An isoleucine on a helix of the target, a stress-response A/B barrel domain-containing protein, offered a greasy foothold to a 94-residue minibinder. Nearby lay a proline and a leucine, followed by a run of charged side chains. The starting design met this surface with its third and fourth helices and its C-terminal tail.

The target sequence: MPVYHIVLFRLKEGVTPAQLSAFSETAKGMVGKIPGLISLECGKPLPICLPRAHGFDMGLVAVLEKSDTVATYAIHPAHLEVHKLREELCDETLAYDLEF

The starting binder: NFAFPGGVYTAEDAEADERAEARAGFSPEERELLRQIRRFLAQLERLHARGGSYARMMQIRRQLVELFRRLAALQPKGSPSANRQGIRLAQFIM

Computed backbone of the complex, before any changes:
Amino acid sequence: MPVYHIVLFRLKEGVTPAQLSAFSETAKGMVGKIPGLISLECGKPLPICLPRAHGFDMGLVAVLEKSDTVATYAIHPAHLEVHKLREELCDETLAYDLEF
Amino acid sequence: NFAFPGGVYTAEDAEADERAEARAGFSPEERELLRQIRRFLAQLERLHARGGSYARMMQIRRQLVELFRRLAALQPKGSPSANRQGIRLAQFIM
């Protein structure tokens, strides 16, 4: 069964548009590098969501081919680079994987 | 565990993986990195199970990320052995 890998982020104070752009491009660039990563999108919540977003101000949805892909993804150098950026830019993350 | 194969990683699993690494002809550097990865994952799992310090767990995760990065440089196509440890890591960072 394929998997949605869903991550919500609370950005640290002072994160710049250039830092967000670099993070977004690095995350999107994982597609084509990581076996079983089918697609990835990231962006900001729609304004209508903000009153209920609990301070999460960026999000990411990746489609993984199957549950086994999670291990490949987790340890892949392209993802480890994104993880390092995430630790630098974010106060909090919420991750949720679901099969579909 | 919800999306990952296997159950609890045991000492028997570690011994079997070390034998498989030797049979597959892994270099001394690869085998040492995997030995360190298994050791740090065991520490992380123990800390998580007993509600250990968040700061200490974060430190171990950063060490693991560096070890996996070094292993990937030696194994650009990955390996079954690396993937088995990746299942354990994913439970803490995914």
């Amino acid at each position: 069964m394929p998997v949605y890998h869903i991550v919500l982020f609370r950005l640290k104070e002072g994160v710049t548009p250039a830092q967000l752009s670099a993070f977004s491009e690095t995350a999107k660039g994982m597609v084509g590098k990581i076996p079983g990563l089918i697609s990835l999108e990231c962006g900001k919540p729609l304004p209508i969501c903000l009153p209920r977003a609990h301070g999460f101000d960026m999000g990411l949805v990746a489609v993984l081919e199957k549950s086994d892909t999670v291990a490949t993804y987790a340890i892949h150098p392209a993802h480890l680079e994104v993880h390092k950026l995430r630790e630098e830019l974010c106060d909090e993350t919420l991750a949720y994987d679901l099969e579909f | 565990n919800f999306a990952f194969p296997g159950g609890v990683y045991t000492a028997e699993d570690a011994e079997a993986d070390e034998r498989a690494e030797a049979r597959a002809g892994f270099s001394p550097e690869e085998r040492e990195l995997l030995r360190q990865i298994r050791r740090f994952l065991a520490q992380l799992e123990r800390l998580h199970a007993r509600g250990g310090s968040y700061a200490r767990m974060m430190q171990i995760r950063r060490q693991l990320v560096e070890l996996f990065r070094r292993l990937a440089a030696l194994q650009p196509k990955g390996s079954p052995s690396a993937n088995r440890q990746g299942i354990r890591l994913a439970q803490f960072i995914m």

Each trial made one or more replacements in the running best and was compared with it. Every structure and outcome here was computed, and nothing was measured.

## Trial 1: R69E

The binder's Arg69, on helix 3, rested against the target's Leu80. With R69E, the predicted association with the target seemed to improve, and the variant became the running best. The glutamate kept the Leu80 contact and added a salt bridge to the target's Lys84, whose positive charge probably suited an acid better than an arginine.

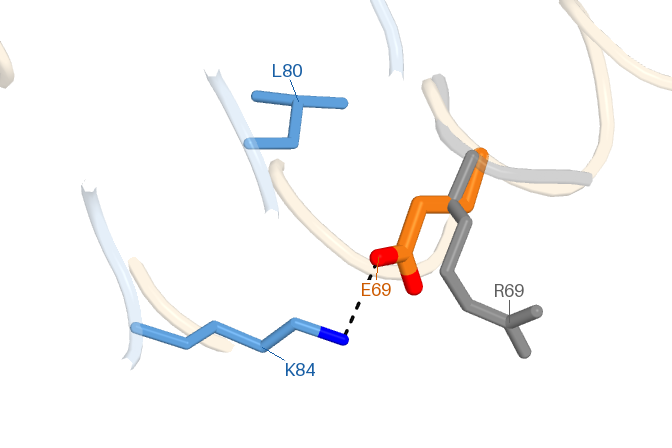
R69E beside Leu80 and Lys84, with the old side chain in gray, the new one in orange and target residues in blue. Dashes in these pictures mark polar contacts in a single prediction; the text goes by what most predictions agree on, which may be fewer bonds.

## Trial 2: F68Y and A82I

Phe68 on the binder's helix 3 packed against the target's Ile75, which Ala82 on helix 4 only grazed. With F68Y and A82I introduced, modelled affinity fell sharply. Both new residues kept much the same contacts, but the binder's Glu69 came away from the target's Leu80. Either the added hydroxyl or the bulkier isoleucine could have disturbed the fit.

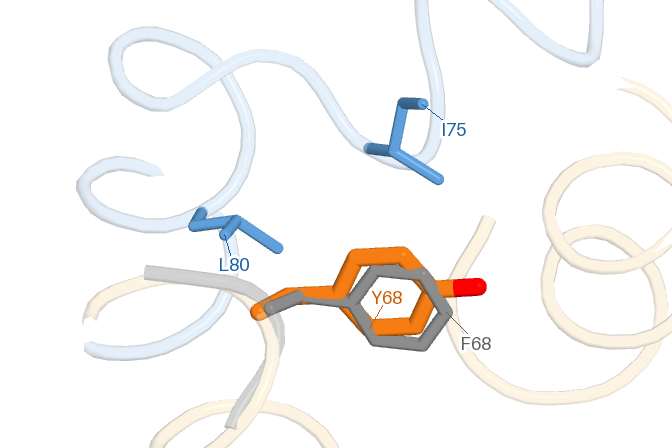
F68Y with the target's Ile75 and Leu80.

## Trial 3: F68I and I93V

F68I replaced the ring lying on the target's Ile75. I93V shortened a tail residue that touched the target's His79 and His83 and made a backbone hydrogen bond to its Arg86. Predicted affinity after these replacements was greatly reduced. No reliable bound arrangement emerged. Both side chains had shrunk, so lost packing was plausible at either site.

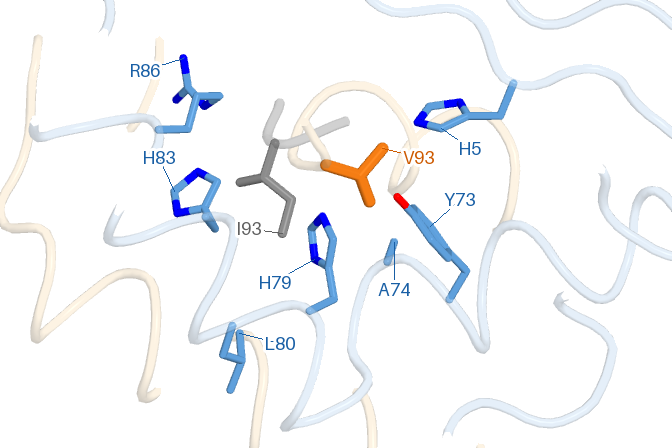
I93V among target residues including His79, His83 and Arg86.

## Trial 4: F2N and R61Q

The binder's Phe2, in a loop, brushed the target's Asp68. Its Arg61, on helix 3, formed a salt bridge with the target's Glu87 while sitting near the like-charged Arg86. The binder bearing F2N and R61Q was predicted to engage the target less tightly than the running best. Asn2 found no lasting partner, and Gln61 merely skimmed the target's His83. The lost salt bridge was a likely cause, though F2N may have contributed.

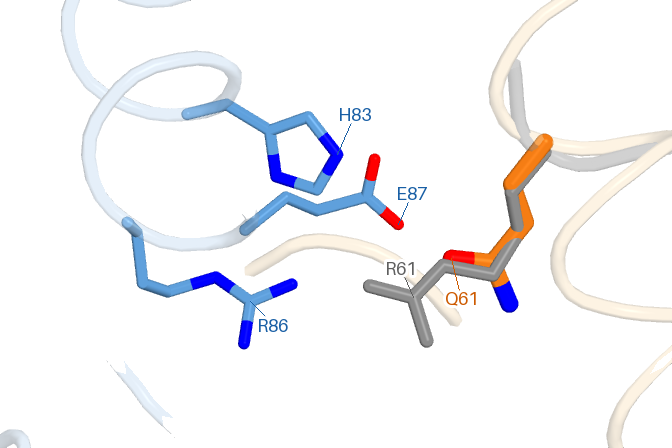
R61Q near the target's His83, Arg86 and Glu87.

## Trial 5: F2A and R62P

F2A removed the ring near the target's Asp68, while R62P replaced another helix 3 arginine paired with the target's Glu87. Versus the running best, this variant was computed to be the weaker binder. Ala2 made no stable contact, and Pro62 hardly reached Glu87. Proline cannot form a salt bridge and tends to distort helices, making it the likelier culprit.

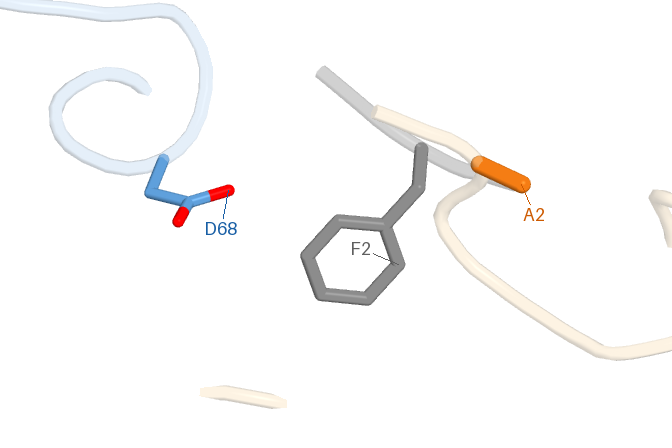
F2A beside the target's Asp68.

## Trial 6: V65L and F68Y

On the binder's helix 3, Val65 nestled against the target's Leu80 and Lys84, and Phe68 against its Ile75. With V65L and F68Y, the modelled association seemed to deteriorate badly. The binder could not be placed with confidence. Both replacements added bulk to the contact face, which may have had no room for it.

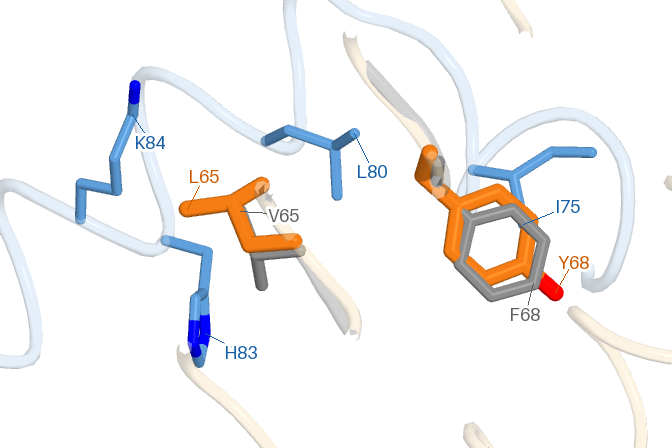
V65L and F68Y laid onto the earlier pose, with the target's Ile75, Leu80, His83 and Lys84.

## Trial 7: F68Y

Here the only change was a hydroxyl on the binder ring that met the target's Ile75. With F68Y introduced, predicted affinity fell steeply. No convincing complex formed, so tyrosine alone was enough to do the damage. Its hydroxyl probably crowded a snug, nonpolar site or was buried without a partner.

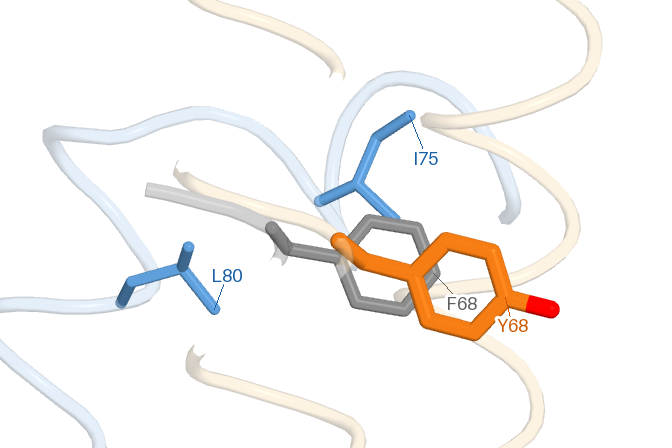
F68Y laid onto the earlier pose, beside the target's Ile75 and Leu80.

## Trial 8: R61W

R61W put tryptophan in place of a binder arginine that bridged to the target's Glu87. Computed affinity after this replacement was much reduced. The variant had no dependable docking position, but chemistry suggested a reason: a broad, neutral ring could reproduce neither arginine's charge nor its flexible reach.

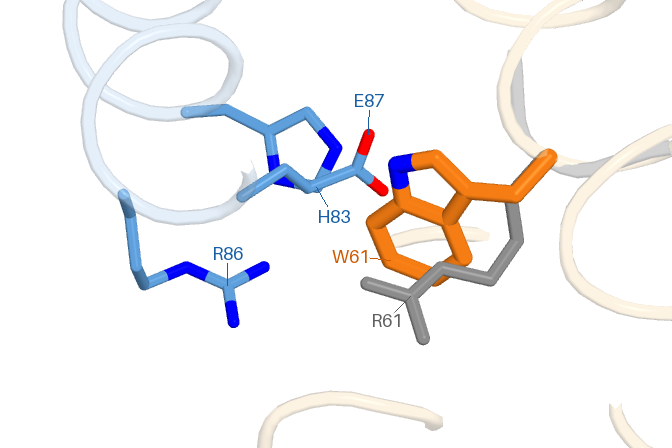
R61W laid onto the earlier pose, near the target's His83, Arg86 and Glu87.

## Trial 9: N83L and M94H

The binder's Asn83, on helix 4, lightly touched the target's Ala71, Thr72 and Ile75. Its terminal Met94 lay against the target's His5, Val70, Tyr73 and Ala74. The binder bearing N83L and M94H was expected to engage far less tightly than the running best. Its placement was too uncertain for contacts to explain the loss or separate the replacements.

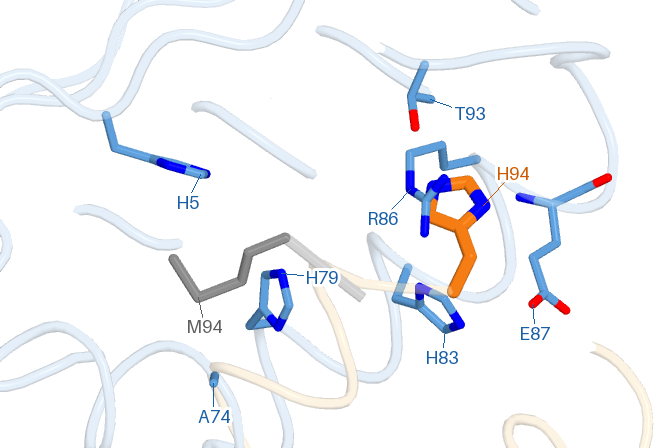
M94H laid onto the earlier pose, among target residues including His5, Ala74 and His79.

## Trial 10: R61Q and A72F

R61Q again replaced an arginine paired with the target's Glu87, and A72F enlarged a helix 3 alanine resting on the target's Pro77. Versus the running best, the variant was predicted to be the weaker binder. Phe72 reached the target's His76 as well as Pro77, while Gln61 only brushed its His83. Any benefit from the ring apparently failed to offset the missing salt bridge.

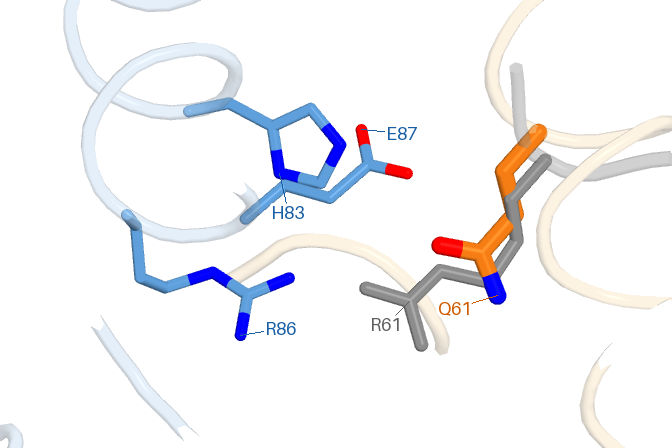
R61Q with the target's His83, Arg86 and Glu87.

## Trial 11: R61L and G86A

The binder's Arg61 paired with the target's Glu87, and its Gly86, on helix 4, skimmed the target's Ala71, Ala74 and Ile75. With R61L and G86A, the computed association seemed to deteriorate severely. No trustworthy pose remained. Leucine removed the charge, and alanine's methyl group may also have obstructed a close approach between helices.

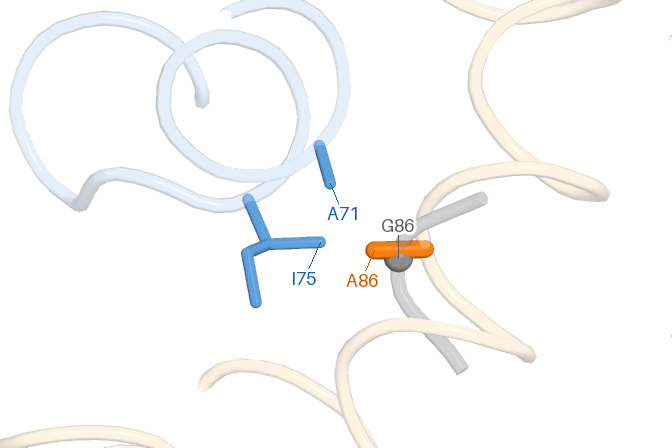
G86A beside the target's Ala71 and Ile75.

## Trial 12: M58K and M94H

Met58, on the binder's helix 3, leaned on the target's Glu87, while Met94 in the tail met the target's His5, Val70, Tyr73 and Ala74. With M58K and M94H introduced, predicted affinity rose, and both joined R69E in the running best.

His94 engaged the target's strands, packing against Val7 and Ala95 and hydrogen bonding to Thr93. It also made backbone hydrogen bonds to the target's His5 and His79. Elsewhere, the binder's Leu89 gained contact with the target's Ile75, and its Ile93 left the target's His79. Lys58 sat near the target's Lys12, an unpromising pairing of like charges. The reseated tail thus seemed the likelier source of the gain, although neither replacement was tested alone and M94H had fared badly alongside N83L.

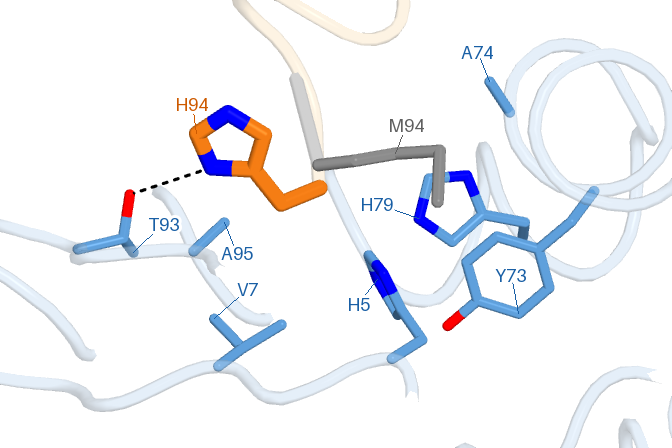
M94H among target residues including His5, Val7, His79, Thr93 and Ala95.

## Trial 13: P5A and N83L

The binder's Pro5 lay in a loop with no regular target contact, and its Asn83 grazed the target's Ala71, Thr72 and Ile75. Modelled affinity after P5A and N83L was sharply reduced. There was no well-defined complex to show why. N83L had now appeared in two poor variants, each time with another replacement.

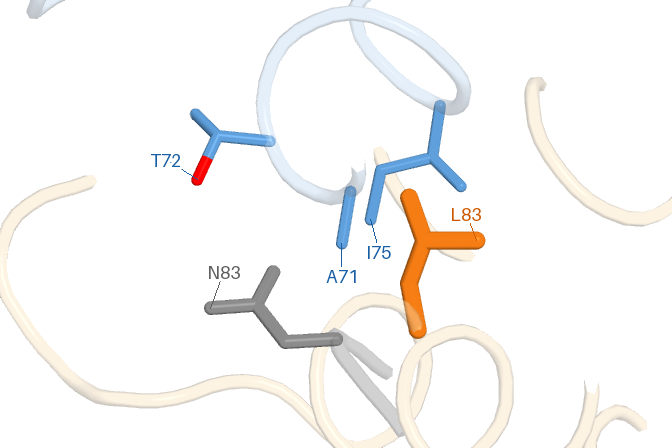
N83L laid onto the earlier pose, with the target's Ala71, Thr72 and Ile75.

## Trial 14: R61A and E69L

The binder's Arg61 bridged to the target's Glu87. Its Glu69 bridged to the target's Lys84, touched Leu80 and lay near the like-charged Glu81. The binder bearing R61A and E69L was predicted to engage much less tightly than the running best.

Ala61 lost touch with the target, while Leu69 settled on the target's Pro77 and Leu80. The target's Lys84 gained packing from the binder's Val65 and a salt bridge from its Glu66, and the binder's Leu89 left the target's Ile75. With Lys84 still paired, the loss at position 61 looked more costly.

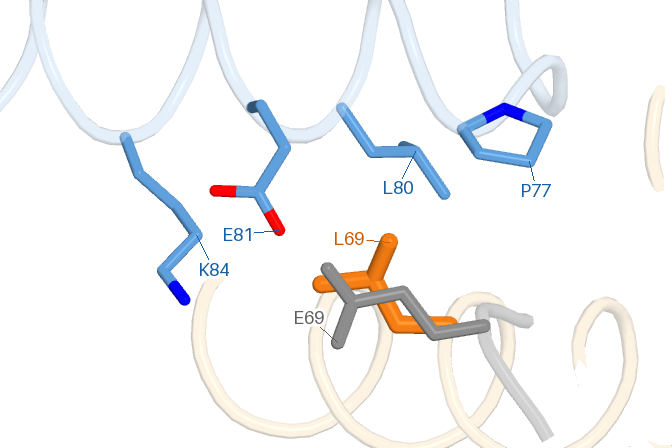
E69L with the target's Pro77, Leu80, Glu81 and Lys84.

## Trial 15: E32Q and E69L

E69L again replaced the acid paired with the target's Lys84, this time alongside E32Q, at a helix 2 position without steady target contact. Versus the running best, this variant was computed to be about as good a binder, and it was not carried forward.

Gln32 stayed off the target, and the shifts at binder positions 65, 66, 69 and 89 recurred. Leucine was probably tolerated because it added packing while the binder's Glu66 took over the salt bridge. That pointed to R61A as the main liability in the previous trial.

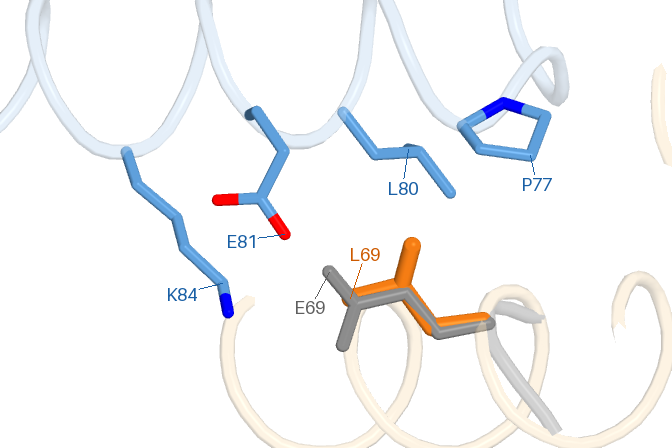
E69L beside the target's Pro77, Leu80, Glu81 and Lys84.

## Trial 16: G78P and N83L

The binder's Gly78, in the loop before helix 4, had no consistent target contact, and its Asn83 just reached the target's Ala71, Thr72 and Ile75. With G78P and N83L, the predicted association seemed to improve, and both were kept in the running best.

Pro78 packed against Ile75, and Leu83 against Ala71 and Thr72. The binder's Lys58 also came to rest on the target's Glu87, while its Leu89 left Ile75. Given leucine's earlier record, proline may have stiffened the loop in a shape that let it fit, but neither contribution was isolated.

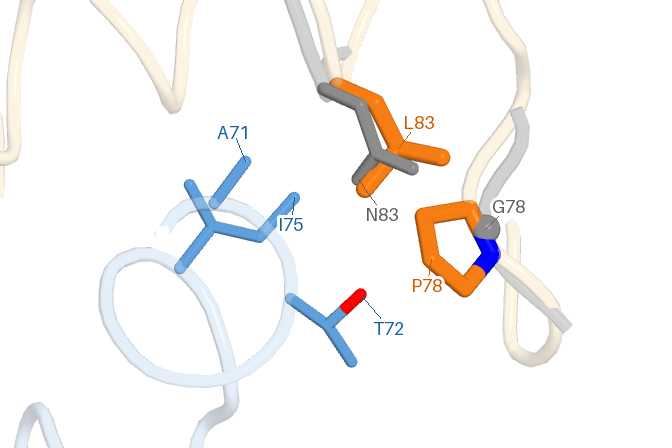
N83L and G78P with the target's Ala71, Thr72 and Ile75.

## Trial 17: V65I and Q91L

The binder's Val65 sat against the target's Leu80 and Lys84, whereas its Gln91, on helix 4, had no lasting contact. With V65I and Q91L introduced, computed affinity fell a long way.

Leu91 remained off the target, and Ile65 additionally reached the target's His83. However, the binder's Lys58, Glu69 and His94 lost their packing on the target's Glu87, Leu80 and Val7, respectively. The larger side chain may have wedged the surfaces apart, though an effect of Q91L could not be excluded.

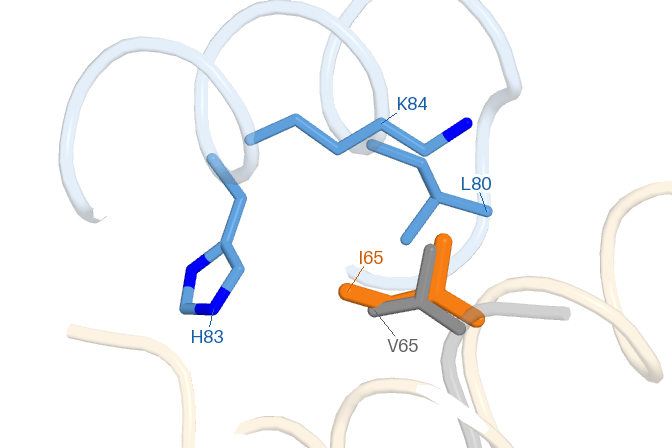
V65I against the target's Leu80, His83 and Lys84.

## Trial 18: R61Y and F68Y

Tyrosines replaced the binder's Arg61, a partner of the target's Glu87, and its Phe68, which lay on the target's Ile75. Predicted affinity after R61Y and F68Y was drastically reduced. No credible bound pose was found. F68Y had been damaging by itself, so this said little about tyrosine at position 61.

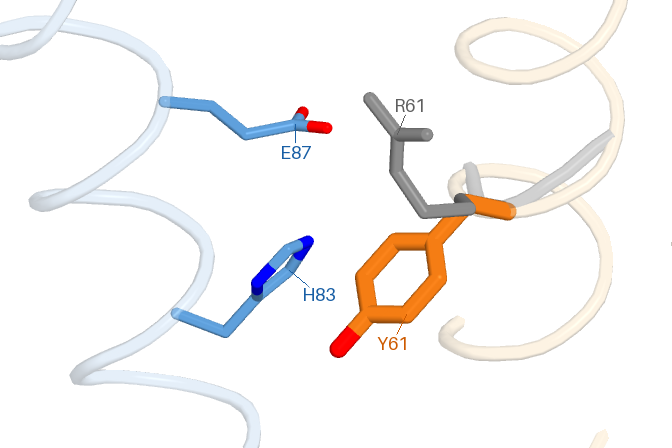
R61Y laid onto the earlier pose, near the target's His83 and Glu87.

## The overall best

The design from trial 16, carrying M58K, R69E, G78P, N83L and M94H, ranked far above the start and had a confidently predicted interface.

Its sequence: NFAFPGGVYTAEDAEADERAEARAGFSPEERELLRQIRRFLAQLERLHARGGSYARMKQIRRQLVELFERLAALQPKPSPSALRQGIRLAQFIH

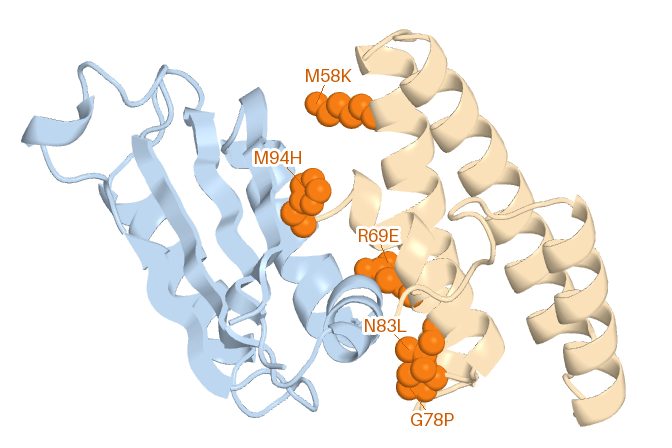
The final complex, with the target in pale blue, the binder in pale orange and side chains that differ from the start as orange spheres.

## What the target wanted

The predictions favored a closely fitted nonpolar face on the binder's helix 3, with Val65 on the target's Leu80 and Lys84, Phe68 on its Ile75 and Ala72 on its Pro77. Complementary charges bordered that face: the binder's Arg61 and Arg62 paired with the target's Glu87, and its Glu69 with Lys84. Leucine served about as well at position 69 when the binder's Glu66 supplied the acid.

Beyond that helix, the favored design had Pro78 and Leu83 together covering the target's Ala71, Thr72 and Ile75. In its tail, Ile93 lay on the target's His83, and His94, which arrived with Lys58, reached the target's strands.

The clearest things to avoid were tyrosine at binder position 68 and the loss of arginine at 61. Paired replacements also cast doubt on larger side chains at 65 and 86, smaller ones at 68 and 93, proline at 62, and leucine at 83 without proline at 78.